A tryptophan on a helix of the toxin YoeB lay at the heart of this binding site, with a strand of the toxin running nearby. YoeB was our target, and the binder was a nanobody.

The target sequence: MHLIFSENAWDDYLYWQKTDKKILTRINNIIKDIQRSPFEGIGKPEPLKHNLSGYWSRRIDDEHRIIYKVQEDGILIAQLRYHY

The starting nanobody: EVQLVESGGGLVQPGGSLTLSCAASGFDLSYSTLAWYRQAPGKKRELVAGISPEGFEAYMDSVKGRFTISRDNAKNSVYLQMNSLRAEDTAVYYCATFWAYLSNGRRKSNGDMLWGQGTLVTVSS

Modelled complex:
């Protein structure tokens, strides 16, 4: 399954590489799990509402979420830092 | 010494294609997140495309569908295939990695990104 980061998600990814390898490892594991099963699995998958309808979240920790959308051509990772 | 060397830049007409190459020496690219950035005159350096060790890719919106990033770990290199080039793609293109691991497994001491020296791409009639 093809997976693309937004510019924001890429900047978030680089932030975690610089700041906290344990969180980056968890992010990588969650992303692999999203590719395997987009709507259930690690990090309490949750659909988002309103202007983020069609997007989903996975919990990285108490403060941070992975925000993503399943599209016809793959998965878009929109954000890897903070709440939505 | 640890370095990244870009090549493949040049002058090309609008609608044309170029392939940029980024070769690493002194460290193993297979464990690094790599990206192409570009800087046009008077503008800030901006992300063009990136690729992680896991194969996760990123593209700026204006290059999606036109540019493709790829990695060849056997050649310790990353490539950027640029198609359907436009005048606004004119810039110096830089290859960068967030960290470089030394042969002993340690990170590069500067703690930021390792940058190549850049290769100029000019899109003009």
């Amino acid at each position: 399954m093809h997976l693309i980061f937004s510019e924001n998600a890429w900047d978030d990814y680089l932030y975690w590489q610089k700041t906290d390898k344990k969180i980056l490892t968890r992010i990588n594991n969650i992303i692999k799990d999203i590719q395997r099963s987009p709507f259930e699995g690690i990090g309490k998958p949750e659909p988002l509402k309103h202007n983020l309808s069609g997007y989903w979240s996975r919990r990285i920790d108490d403060e941070h979420r992975i925000i993503y959308k399943v599209q016809e051509d793959g998965i878009l990772i929109a954000q890897l830092r903070y709440h939505y | 010494e640890v370095q990244l060397v870009e090549s493949g830049g040049g002058l090309v007409q609008p609608g044309g294609s170029l392939t940029l190459s980024c070769a690493a020496s002194g460290f193993d690219l297979s464990y690094s997140t790599l990206a192409w950035y570009r800087q046009a005159p008077g503008k800030k350096r901006e992300l063009v495309a990136g690729i992680s060790p896991e194969g996760f890719e990123a593209y700026m919106d204006s290059v999606k569908g036109r540019f493709t990033i790829s990695r060849d770990n056997a050649k310790n290199s990353v490539y950027l295939q640029m198609n359907s080039l436009r005048a606004e793609d004119t810039a110096v293109y830089y290859c960068a990695t967030f960290w470089a691991y030394l042969s002993n497994g340690r990170r590069k001491s500067n703690g930021d990104m390792l940058w190549g020296q850049g290769t100029l791409v000019t899109v003009s009639s």

Every structure here was predicted, and every verdict on binding was computed from those structures, not measured. A script made each replacement on the best design so far, which I'll call the baseline. Numbering ran sequentially along each chain, without an antibody scheme.

## Design 1: Phe56Met

We began in the binder's CDR2, where methionine replaced Phe56, a ring resting against target Leu3, Phe5, Tyr13, Asn28 and Ile31. Against the baseline, the variant lost on predicted affinity. It had no reliable placement on YoeB; perhaps a flexible chain filled this largely hydrophobic patch less well than a ring.

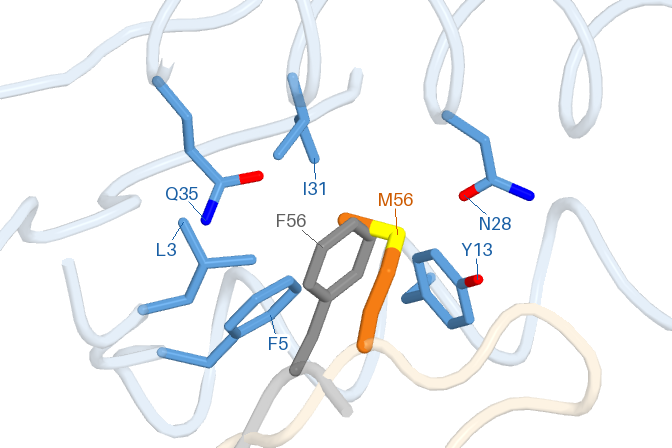
Phe56Met, old side chain gray and new orange, with target Leu3, Phe5, Tyr13, Asn28 and Ile31 in blue. Only one of the repeated predictions is pictured each time, with dashes for its possible hydrogen bonds; the text follows the consensus of the predictions, so the two can differ.

## Design 2: Gly50Arg and Tyr59Trp

In CDR2, Gly50 only grazed target Trp10, while Tyr59 leaned on target Ile4. When introduced together, these replacements impaired predicted binding. No convincing complex emerged, and either larger side chain might have crowded the interface.

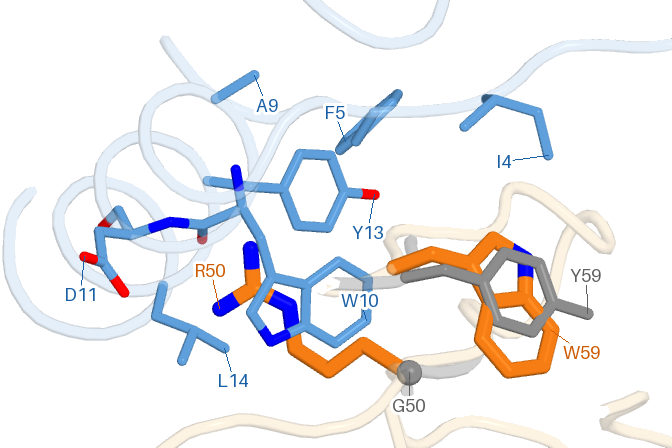
Gly50Arg and Tyr59Trp, overlaid on the earlier pose, with target Ile4, Phe5 and Trp10.

## Design 3: Glu57Lys

This replacement reversed the charge of binder Glu57, whose backbone hydrogen-bonded to that of target Phe5. If I had to sum up the prediction in a word, it'd be worse. The docking was uncertain, so contacts offered no explanation.

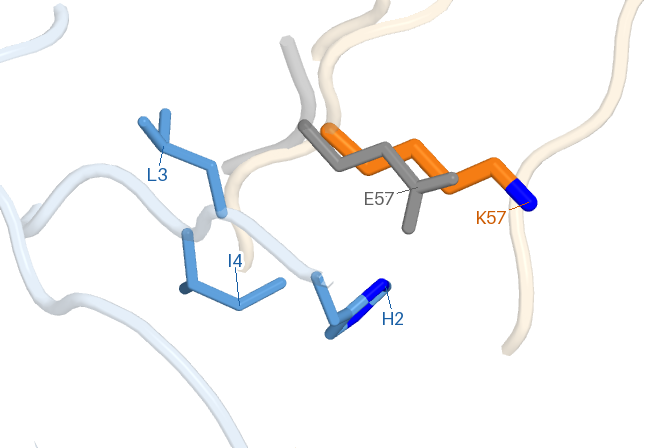
Glu57Lys, overlaid on the earlier pose, with target His2, Leu3 and Ile4.

## Design 4: Gly50Glu

Here glutamate alone replaced the binder glycine brushing target Trp10. A note on Gly50Glu: predicted binding went down. The model settled on no dependable arrangement, and I suspected there was little room for a long, charged side chain beside that ring.

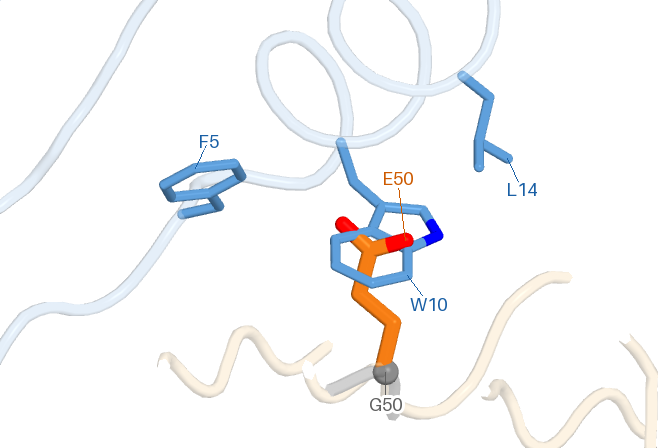
Gly50Glu, overlaid on the earlier pose, with target Phe5, Trp10 and Leu14.

## Design 5: Tyr31Asp and Phe56Trp

Tyr31, in CDR1, had no consistent target contact, while binder Phe56 covered the patch around target Phe5 and Ile31. The pair appeared to improve binding in the model, and both entered the baseline.

Asp31 still had no steady partner. Trp56 lay against target Leu3, Phe5, Asn28, Ile31 and Lys32 and hydrogen-bonded to Gln35, although binder positions 52 and 56 lost their packing against target Tyr13. An indole offers a broader surface plus a hydrogen-bond donor, a plausible explanation, but neither replacement was tested alone.

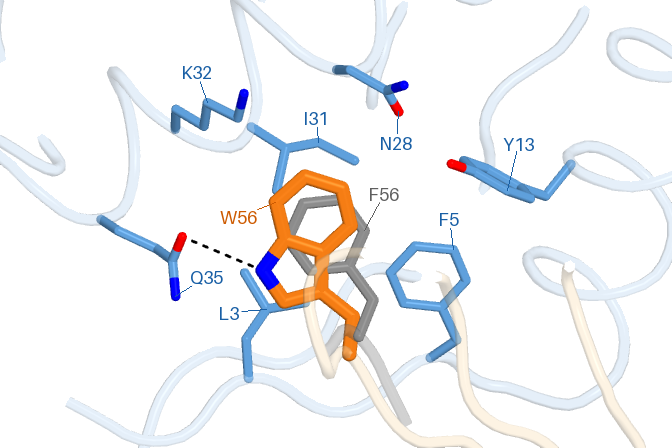
Phe56Trp with target Leu3, Phe5, Ile31, Lys32 and Gln35.

## Design 6: Glu57Leu

Leucine now replaced binder Glu57, the backbone partner of target Phe5. Against the baseline, this variant won on predicted affinity and was carried forward.

Leu57 made backbone hydrogen bonds with target Leu3 as well as Phe5, and binder Asp112 gained a salt bridge to target Lys18. Since position 57 bonded through its main chain, leucine probably helped indirectly, supporting the strand pairing better than glutamate or lysine.

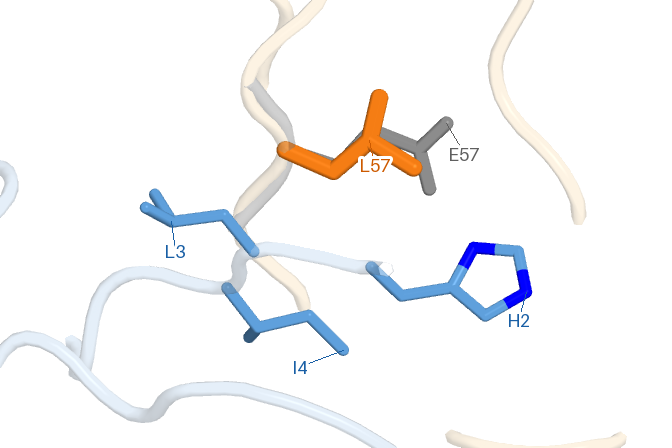
Glu57Leu with target His2, Leu3 and Ile4.

## Design 7: Gly50Tyr and Leu57Ile

Binder Gly50 sat just within reach of target Trp10, and Leu57 paired with the target strand. Introduced into this binder, the replacements severely impaired predicted binding. No trustworthy pose remained. Tyrosine might have crowded Trp10, or isoleucine's branching might have disturbed the pairing.

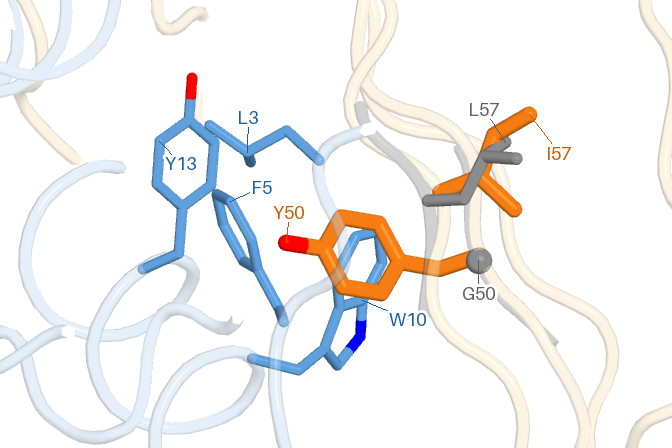
Gly50Tyr and Leu57Ile, overlaid on the earlier pose, with target Leu3, Phe5, Trp10 and Tyr13.

## Design 8: Phe98Pro

Over in CDR3, proline replaced Phe98, which lay across target Leu14, Gln17 and Lys18. Summed up briefly, the prediction was far worse.

Proline touched those same residues, and binder Leu47 gained contact with target Glu7. However, the salt bridge to target Lys18 went, as did binder Trp56's packing against target Gln35. Proline restricts the backbone and lacks an amide hydrogen, so it may have distorted the loop's base.

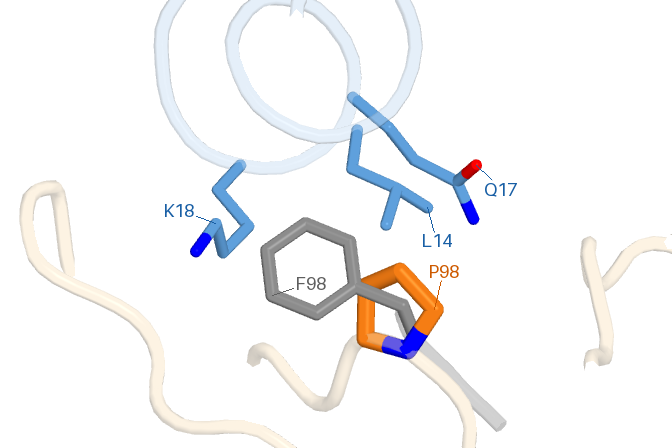
Phe98Pro with target Leu14, Gln17 and Lys18.

## Design 9: Leu57Thr and Trp99Tyr

Binder Leu57 bonded to the backbone of target Leu3 and Phe5, while Trp99 in CDR3 rested on target Gln17. My note on this pair: predicted binding fell steeply. Without a credible complex, I couldn't tell whether disturbed strand pairing or the smaller ring mattered.

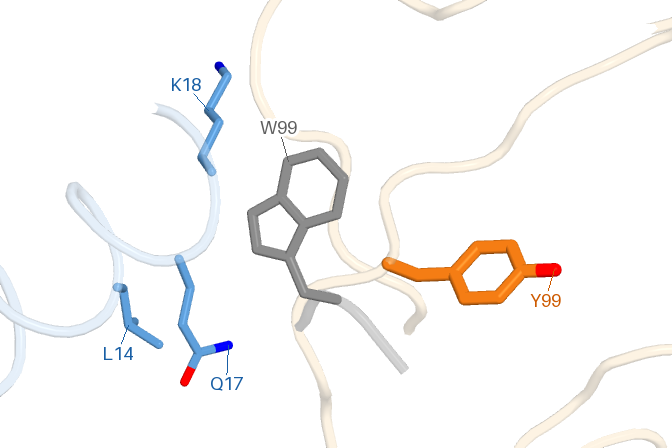
Trp99Tyr, overlaid on the earlier pose, with target Leu14, Gln17 and Lys18.

## Design 10: Leu34Trp and Phe98Tyr

Leu34 in CDR1 hardly reached target Trp10; binder Phe98 met target Leu14, Gln17 and Lys18. Together, the replacements appeared to have essentially no effect on modelled binding, so the baseline stood.

Trp34 remained marginal, and Tyr98 packed only against target Gln17. Binder Trp56's packing against target Gln35 and the backbone bond to target Leu3 also disappeared. The contacts didn't explain the tie.

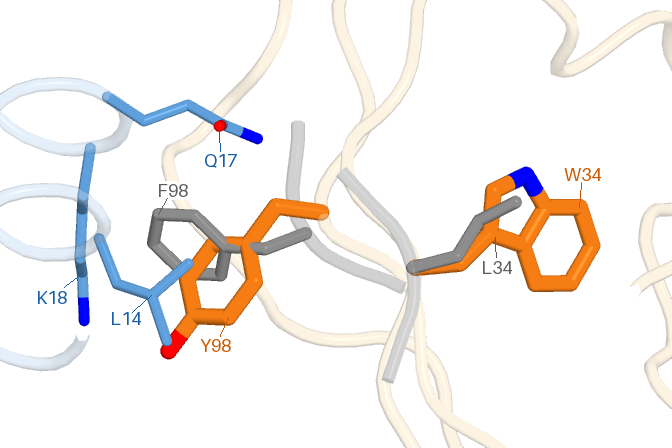
Leu34Trp and Phe98Tyr with target Leu14, Gln17 and Lys18.

## Design 11: Thr33Asn

Asparagine replaced Thr33 of CDR1, which touched target Trp10 and hydrogen-bonded to Gln17. Against the baseline, the variant tied on predicted affinity and wasn't kept.

Asn33 preserved those interactions and reached target Tyr13 and Leu14. Binder Trp56 traded packing against target Gln35 for Tyr13, and the salt bridge was lost. Gains and losses may have cancelled.

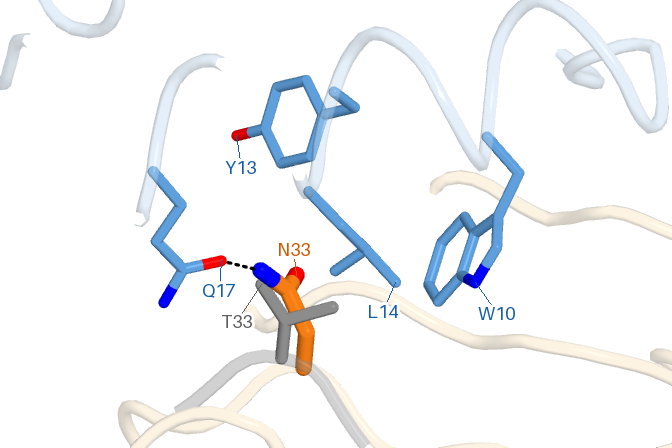
Thr33Asn with target Trp10, Tyr13, Leu14 and Gln17.

## Design 12: Glu54Leu and Phe98Val

In this baseline, CDR2's Glu54 skimmed target Tyr13, Asn28 and Lys32, while binder Phe98 spanned target Leu14, Gln17 and Lys18. Once introduced, the replacements impaired computed binding.

Leu54 settled against target Asn28, but Val98 missed target Gln17, and the backbone bond to target Leu3 vanished. Losing either the ring or the charge could have been responsible.

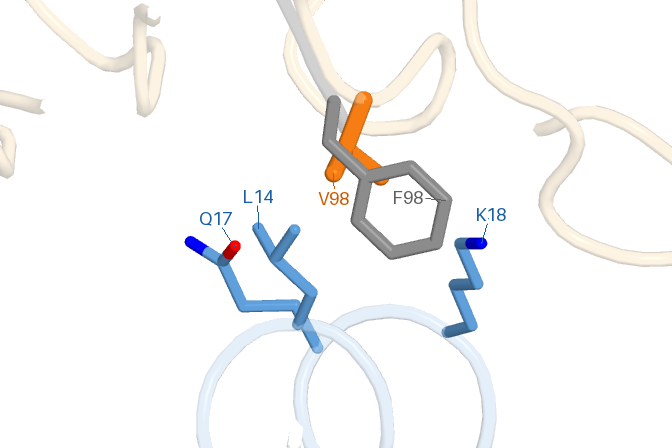
Phe98Val with target Leu14, Gln17 and Lys18.

## Design 13: Met113Leu

Leucine replaced Met113, a CDR3 residue touching target Leu14. In a word, the prediction was neutral, and the baseline stayed. Leu113 made no lasting target contact, suggesting that methionine's contribution had been small.

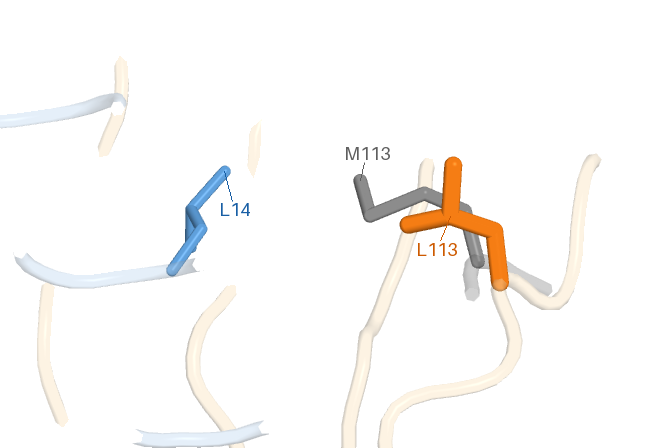
Met113Leu with target Leu14.

## Design 14: Gly50Lys and Phe98Trp

Both replacements added bulk to the binder, where Gly50 grazed target Trp10 and where Phe98 met target Leu14, Gln17 and Lys18. The note here: expected binding dropped sharply. The nanobody couldn't be placed reliably. Crowding at position 50 would fit the earlier designs, though the larger ring might also have hurt.

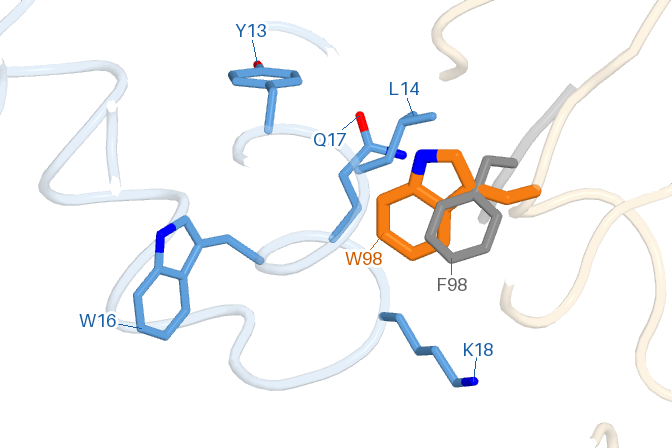
Phe98Trp, overlaid on the earlier pose, with target Leu14, Gln17 and Lys18.

## Design 15: Ser52Gly

This replacement removed the side chain of CDR2's Ser52, which lightly touched target Trp10 and Tyr13. It appeared to impair binding in the model.

Gly52 only brushed target Trp10, and the binder lost its packing against target Gln35, backbone bond to Leu3 and salt bridge to Lys18. Glycine's flexibility may have loosened the loop.

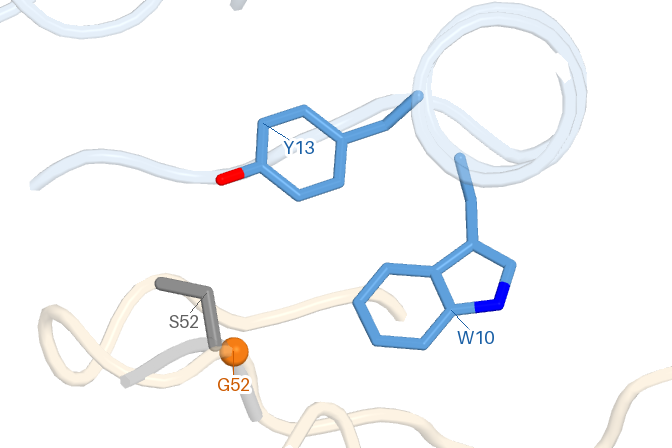
Ser52Gly with target Trp10 and Tyr13.

## Design 16: Ser52Thr

Threonine added a methyl group to that same binder serine, at the fringe of target Trp10 and Tyr13. Against the baseline, the variant won on predicted affinity by a wide margin and was kept.

Thr52 nestled against target Tyr13, although binder Phe98 lost its packing against target Gln17 and Lys18. The methyl probably filled a small gap, and the branching may have steadied CDR2.

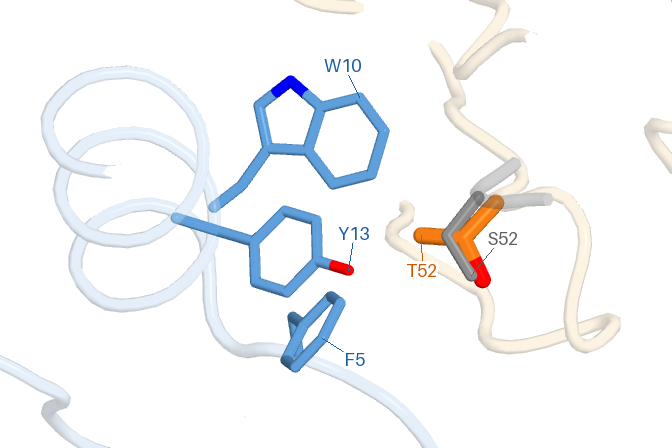
Ser52Thr with target Phe5, Trp10 and Tyr13.

## What the predictions favored

That design was the best overall, carrying Tyr31Asp, Ser52Thr, Phe56Trp and Glu57Leu, and was predicted to bind far better than the start.

Its sequence: EVQLVESGGGLVQPGGSLTLSCAASGFDLSDSTLAWYRQAPGKKRELVAGITPEGWLAYMDSVKGRFTISRDNAKNSVYLQMNSLRAEDTAVYYCATFWAYLSNGRRKSNGDMLWGQGTLVTVSS

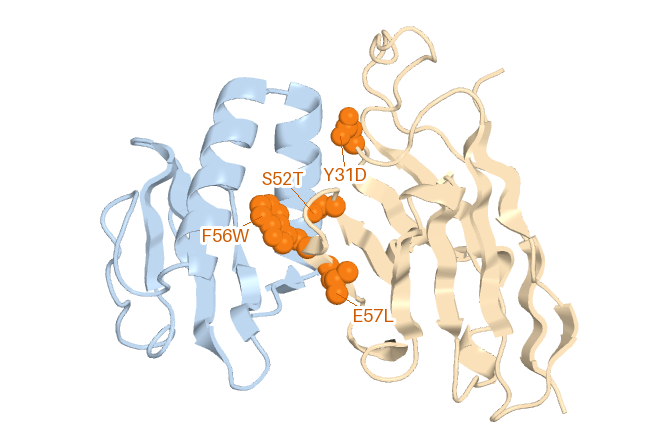
The final complex, with YoeB pale blue, the nanobody pale orange and the changed side chains as orange spheres.

So what did YoeB want? The predictions favored a closely fitted CDR2: threonine at 52 against target Tyr13, leucine at 57 with its backbone paired to target Leu3 and Phe5, and an aromatic at 56 between the target's strand and helix. The best design had tryptophan there, introduced alongside Asp31.

Around target Trp10, binder Thr33, Leu47 and Ala58 supplied packing and Tyr37 a hydrogen bond. Either threonine or asparagine at 33 could bond to target Gln17, while the CDR3 rings Phe98 and Trp99 covered target Leu14 and Gln17.

In the binder, the predictions disfavored methionine at 56, lysine at 57, glycine at 52 and proline at 98. Isoleucine and threonine at 57 were suspect, though only tried with other replacements. And every design with a large side chain at 50 fared worse, so I'd leave that glycine beside the target's tryptophan.